A glutamate on an exposed helix sat in the middle of this site, with small alanines, a histidine and a lysine along the same stretch and a neighboring strand and loop to one side. The target was a DUF4440 domain-containing protein from Actinoplanes, and the binder was a nanobody, numbered here sequentially rather than by an antibody scheme. Every structure and binding effect below came from computation, with nothing measured at the bench.

Target sequence: MQHEVAAAFEAYEKALISNDVEAILGFFAAGAVRYGLADQQVGLEEQRRWRLAQPPLPPGRFLRDTIISPYGDQVVVVNTRFGYPGRDVLGRQSQTWVRLPEGWRIVAAHVSEPLP

Starting nanobody: QVKLEESGGGLVQAGGSLRLSCAASERTFDFFPSAWFRQAPGAEREFVAVIFELSGVAYYADSVKGRFTISRDNAKVTVYLQMNNLKREDTAVYFCAVAVEPGPGELPSDYDYWGQGTQVTVSS

In the starting model, the binder's CDR2 gathered around that glutamate, the target's Glu10, while CDR3 lay against the same helix. Each round put one mutation into the running best.

Round 1 tried Glu106→Leu in CDR3, where the glutamate had hydrogen bonded to the target's His3 and rested against it. Honestly, the mutant looked like an improvement in predicted binding, and it became the running best. Leucine kept the packing without the hydrogen bond, so a nonpolar contact with the histidine ring may have been enough. Elsewhere, the binder's Phe32 settled against target Glu10 and Lys14, while its Phe31 and Leu54 lost contact with that lysine, which made the gain hard to pin on one interaction.

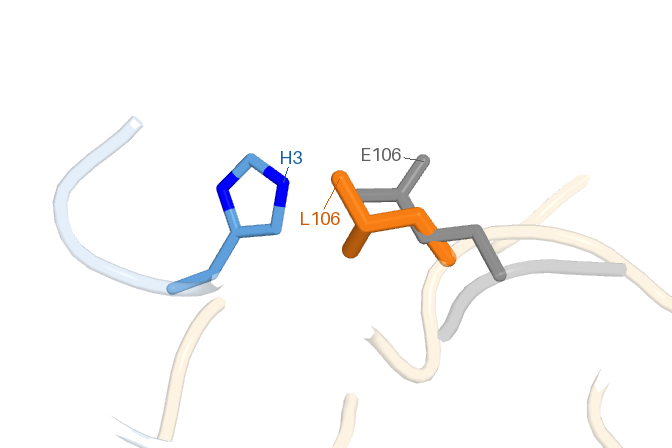
Glu106→Leu beside the target's His3, with the old side chain in gray, the new one in orange and target residues in blue. Throughout, dashed lines are the polar contacts of just the one model drawn; only those that persist from model to model count as bonds in the text.

In round 2, the binder was altered by Leu54→Met. This CDR2 leucine had touched target Glu10 and Glu13 and made a backbone hydrogen bond to Glu10. The predicted grip stayed about as it was, and leucine remained. Methionine preserved those contacts and also reached the target's Lys14, Ile17 and Leu63. Perhaps the cost of ordering a flexible side chain offset the extra surface it covered.

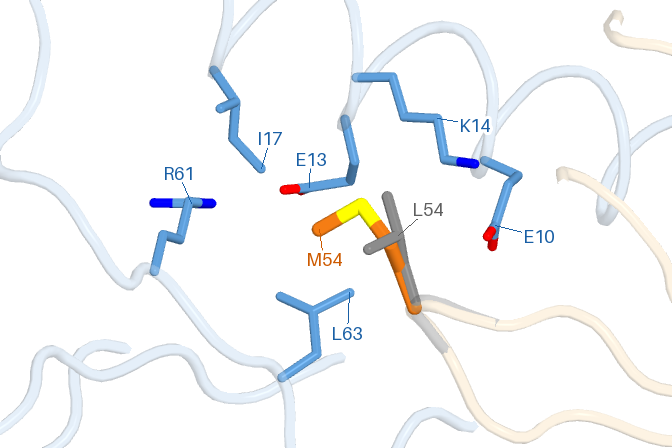
Leu54→Met with target Glu10, Glu13, Lys14, Ile17, Arg61 and Leu63.

Round 3 made Phe32→Tyr in CDR1, at a ring that lay against the target's Glu10 and Lys14. The computed strength of binding held steady, so the mutation was not carried forward. Tyrosine touched the same residues, and the binder's Leu54 regained contact with Lys14. The added hydroxyl found no hydrogen bond to the target, suggesting that the ring supplied what mattered here.

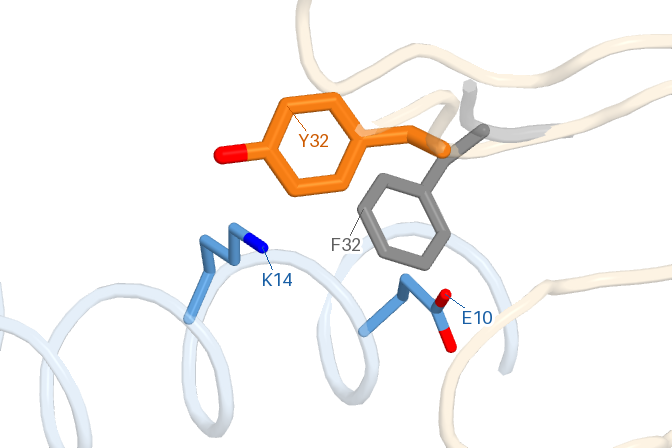
Phe32→Tyr next to target Glu10 and Lys14.

Round 4 introduced Val100→Glu at a CDR3 position that only grazed the target's Lys14. The modelled complex appeared about as stable as the running best, which stayed in place. A salt bridge to the lysine was conceivable, but the glutamate made no lasting contact with the target, probably because it sat too far out.

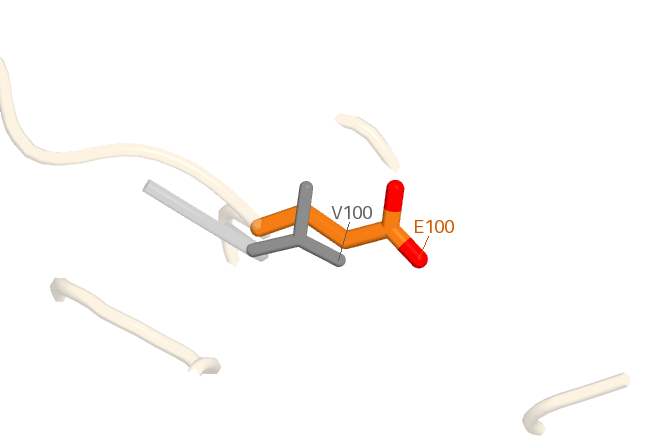
Val100→Glu, with no target residue near enough to draw.

Round 5 was Phe52→Gly, removing a CDR2 ring that covered target Ala6, Ala7 and Glu10. Predicted engagement with the target faded, and the mutation was dropped. Glycine hardly reached Glu10, and the binder's Phe32 lost its contact there too. The binder's Leu54 picked up target Ile17 and its Ser55 gained hydrogen bonds to target Glu10 and Thr66, but these apparently did not compensate. Alanines leave a flat patch on a helix, and the ring had probably been a good cover for it.

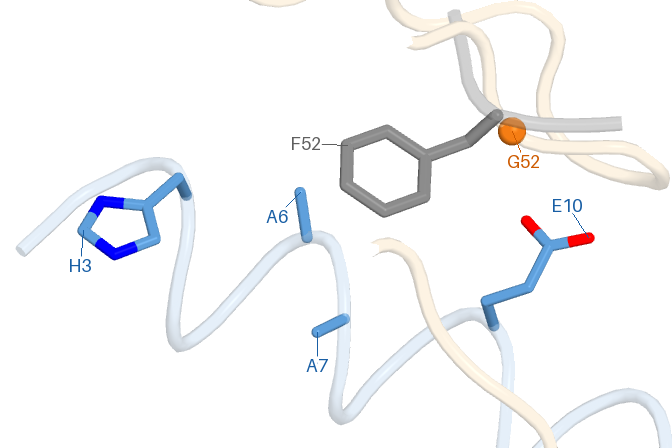
Phe52→Gly facing target His3, Ala6, Ala7 and Glu10.

Round 6 tested Val100→Trp, again replacing the valine that skimmed target Lys14. This one looked like a wash in the predictions, and valine stayed. Even tryptophan found no consistent contact with the target, which suggested that this side chain lay outside the working interface.

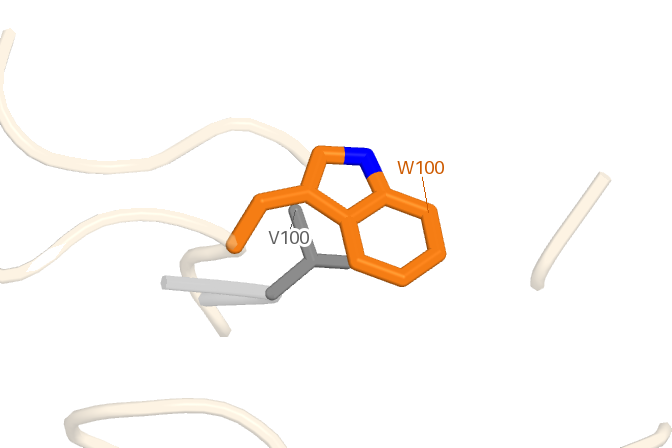
Val100→Trp, with no target residue within drawing range.

In round 7, the binder received Ser55→Tyr. The CDR2 serine had nestled against target Phe9 and Thr66, with a backbone hydrogen bond to Glu10. The predicted grip loosened drastically, and the mutation was discarded. The variant could not be placed on the target with confidence, so there were no trustworthy new contacts to read. A plausible explanation was that the space between the target's helix and loop had room for serine but not for an aromatic ring.

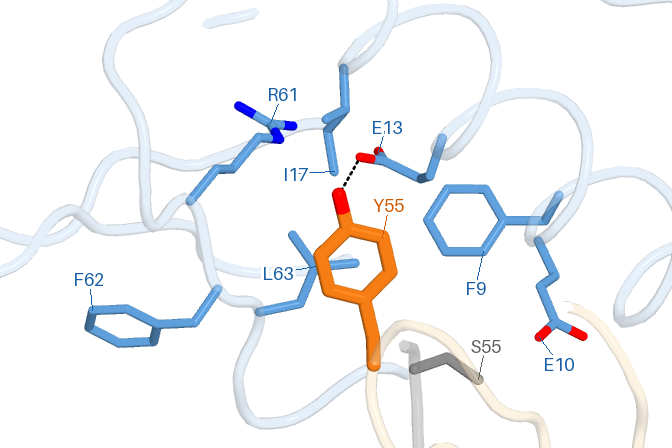
Ser55→Tyr with target Phe9, Glu10, Glu13, Ile17, Arg61, Phe62 and Leu63.

Round 8 tried Phe52→Arg, replacing the ring over target Ala6, Ala7 and Glu10. The computed strength of binding shrank, so phenylalanine was retained. Arginine touched all the same residues and even formed a salt bridge with Glu10. However, the binder's Phe32 came away from target Glu10 and Lys14, and its Ser55 lost the backbone hydrogen bond to Glu10. Together with the glycine result, this suggested that the patch preferred a ring, and that a charge pair was a poor trade if it disturbed the neighbors.

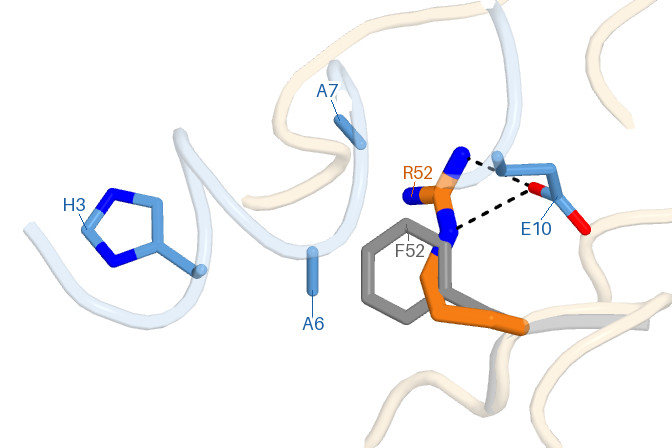
Phe52→Arg facing target His3, Ala6, Ala7 and Glu10.

Round 9 introduced Gly103→Phe in CDR3, where the glycine just brushed the target's Ala7. The modelled complex appeared far less stable than the running best, and the mutation went no further. No reliable binding arrangement emerged. A rigid, bulky ring so close to the helix may have kept the loop from seating, though that remained a guess.

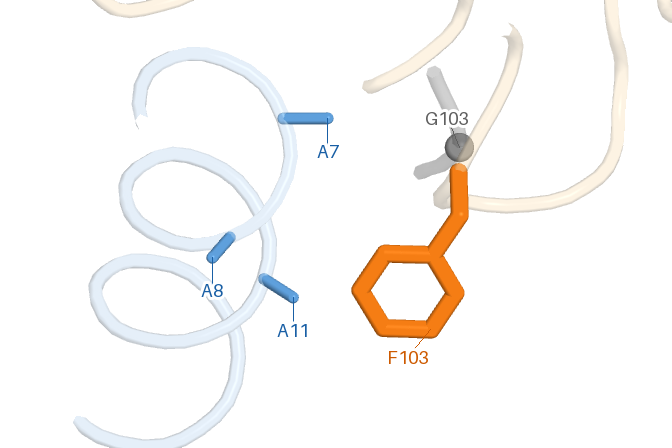
Gly103→Phe near target Ala7, Ala8 and Ala11.

Round 10 made Leu54→Ile, at the leucine that rested on target Glu10 and Glu13 and bonded to Glu10 through its backbone. Predicted engagement remained about level, and leucine was kept. Isoleucine held the same interactions and added the target's Lys14 and Leu63. As with methionine, touching more residues brought no clear benefit. The shared backbone bond and a medium-sized hydrophobic side chain seemed sufficient.

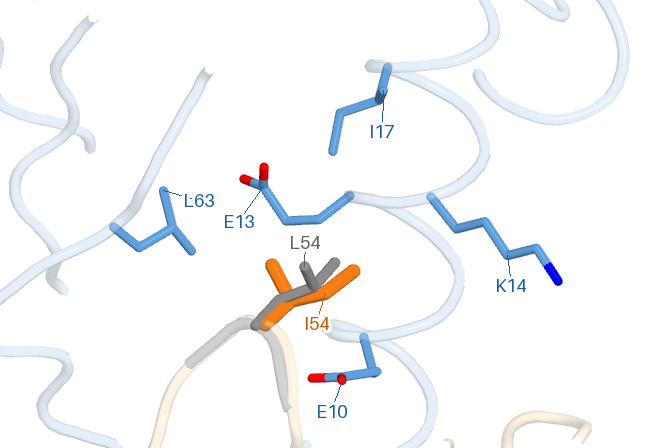
Leu54→Ile with target Glu10, Glu13, Lys14, Ile17 and Leu63.

Round 11 tested Gly103→Met, at the glycine lightly touching target Ala7. Going by the prediction, the mutant looked like a step backward, and it was set aside. Methionine did lie against the target's Ala7, Ala8 and Ala11, but the binder's Phe32 lost target Glu10 and Lys14, and its Ser55 lost the backbone bond to Glu10. Pressing a hydrophobic side chain onto the helix may have nudged the rest of the binder out of position.

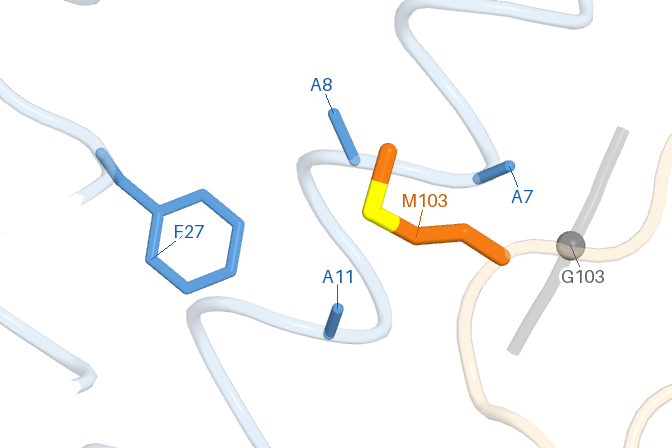
Gly103→Met with target Ala7, Ala8, Ala11 and Phe27.

In round 12, the binder was altered by Gly103→Lys, at the same glycine beside target Ala7. Its predicted grip tightened greatly, and this became the running best. The lysine itself made only glancing contact with Ala7. Around it, the binder's Pro102 gained target Ala7 and its Pro104 gained target His3 and Glu4, while its Tyr59 lost target Ala6. Unlike phenylalanine or methionine, a charged lysine may have been content to face solvent, letting the flanking prolines settle onto the helix. General attraction to this acidic surface could also have helped, although no salt bridge appeared.

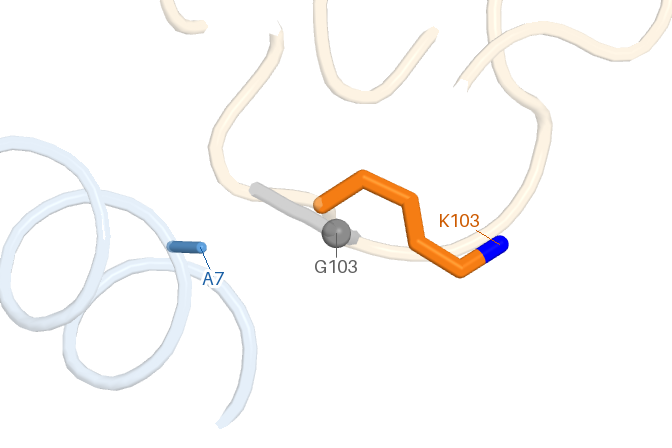
Gly103→Lys beside target Ala7.

Round 13 tried Ser55→Pro, with the serine at that stage tucked against target Phe9 and Thr66. The computed strength of binding fell sharply, and serine stayed. Proline sat against the target's Leu63, Arg64 and Thr66, away from Phe9. The binder's Leu54 shifted as well, leaving target Glu13 for Ala6, Phe9 and Thr66. Proline restricts the backbone and cannot donate a hydrogen bond, so it probably reshaped the CDR2 tip. Along with the tyrosine result, that pointed to a tight fit for a small, polar residue.

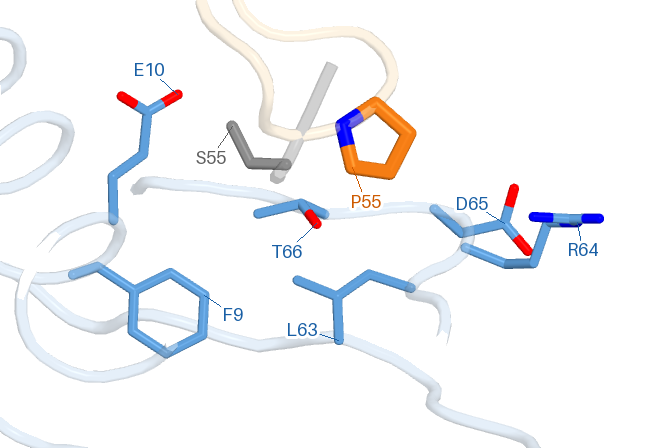
Ser55→Pro with target Phe9, Glu10, Leu63, Arg64, Asp65 and Thr66.

Round 14 made Leu106→Glu, restoring the original residue where leucine leaned on the target's His3. The modelled complex appeared about as stable as the running best, so leucine was carried on. Glutamate still packed against His3, which also gained a contact with the binder's Phe47 and a backbone hydrogen bond from its Pro104. The binder's Pro102 lost target Ala7. Leucine's earlier advantage therefore seemed to depend on context, and with Lys103 in the loop either residue served.

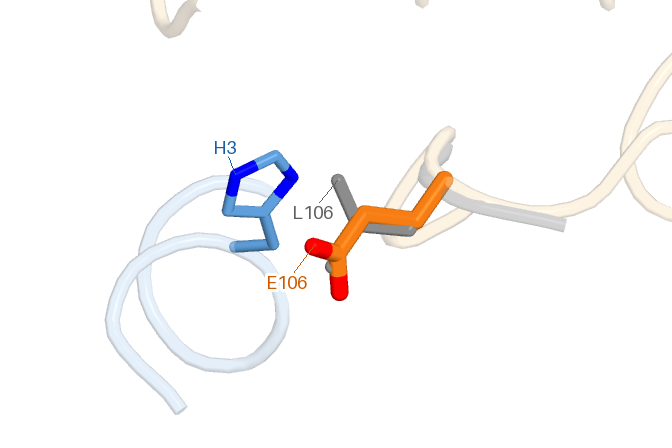
Leu106→Glu beside target His3.

Round 15 was Val100→Ile, at the valine on the fringe of target Lys14. Engagement was predicted to remain steady, and the running best did not change. Isoleucine had no persistent contact with the target. Acidic, aromatic and aliphatic replacements had now all behaved alike, as expected of a position contributing little to the interface.

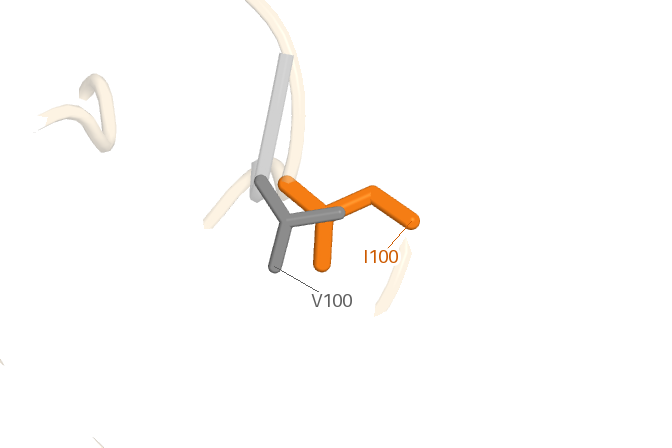
Val100→Ile, with no target residue close enough to show.

Round 16 tested Phe52→Tyr, with the ring by then resting on target Ala6 and Glu10. Honestly, this looked like a step forward in predicted binding, and it became the running best. Tyrosine kept both contacts. The binder's Ser55 gained a side-chain hydrogen bond to target Glu10, and its Pro104 took over the contact with target Ala7 from Pro102. Keeping the ring probably preserved the fit that glycine and arginine had upset. The hydroxyl had no hydrogen bond of its own to the target, so its benefit may have been indirect.

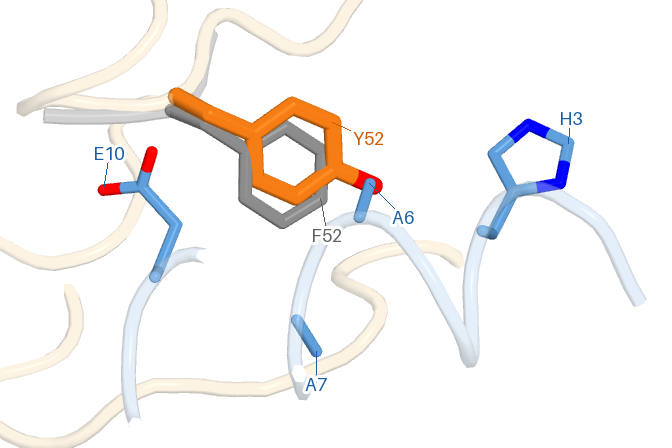
Phe52→Tyr facing target His3, Ala6, Ala7 and Glu10.

In round 17, the binder took Glu53→Lys, at a CDR2 residue whose backbone hydrogen bonded to the target's Glu10. The predicted grip was essentially unchanged, and glutamate stayed. Lysine made only slight contact with Glu10, and the binder's Phe32 lost its contact there. Any benefit from removing a like charge may have been cancelled by those losses.

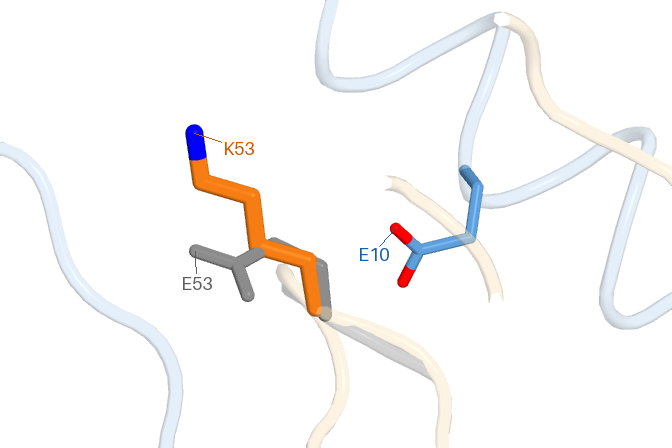
Glu53→Lys next to target Glu10.

Round 18 introduced Glu101→Lys at a CDR3 residue with no regular target contact. The computed strength of binding declined, and the mutation was not kept. Lysine did not engage the target either. The binder's Phe32 lost target Glu10, and the contact with target Ala7 passed from its Pro104 back to Pro102. The contacts did not clearly explain the decline, though the charge reversal may have altered the loop's shape.

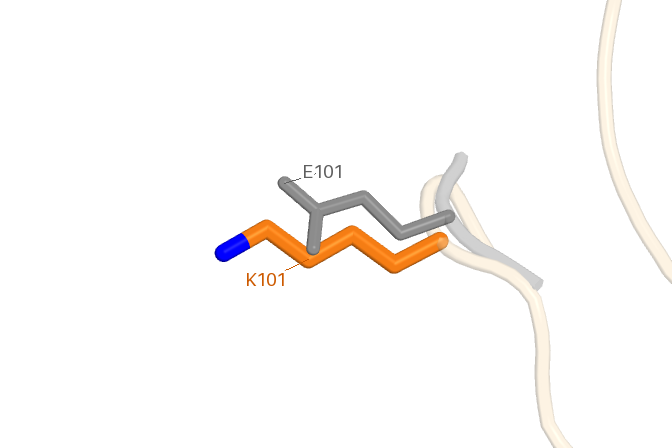
Glu101→Lys, with no target residue near enough to appear.

The best design overall was the one from round 16, carrying Phe52→Tyr, Gly103→Lys and Glu106→Leu. It was predicted to bind far better than the starting nanobody, and its interface was modelled with confidence.

Final nanobody: QVKLEESGGGLVQAGGSLRLSCAASERTFDFFPSAWFRQAPGAEREFVAVIYELSGVAYYADSVKGRFTISRDNAKVTVYLQMNNLKREDTAVYFCAVAVEPKPGLLPSDYDYWGQGTQVTVSS

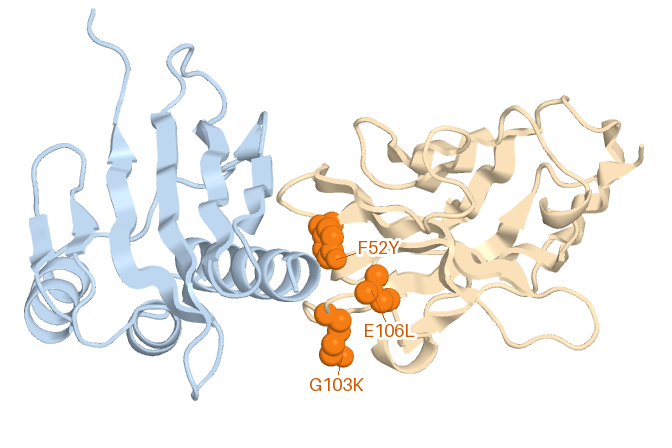
The whole final complex, with the target in pale blue, the binder in pale orange and the side chains that differ from the start as orange spheres.

For this target, the predictions favored a binder that surrounded the target's Glu10 with hydrogen bonds from the backbone of binder residues 53 to 55 and the side chain of Ser55. They favored an aromatic ring at binder position 52, preferably tyrosine, over target Ala6 and Glu10, and a small serine at 55 against target Phe9 and Thr66. Leucine, isoleucine or methionine suited position 54, and either phenylalanine or tyrosine suited 32. The binder's Val57, on target Thr66 and Ile68, and its Tyr59, on target Gln2 and His3, completed that side but were never varied.

In CDR3, the predictions favored lysine at 103, with Pro102 and Pro104 lying along the target helix. Position 106 could then cover target His3 with leucine or glutamate, and position 100 was indifferent to the replacements tried. They disfavored losing the ring at 52, tyrosine or proline at 55, large hydrophobic residues at 103 and lysine at 101. Neither extra contacts nor extra positive charge reliably improved predicted binding, particularly when the arrangement around the target's Glu10 was disturbed.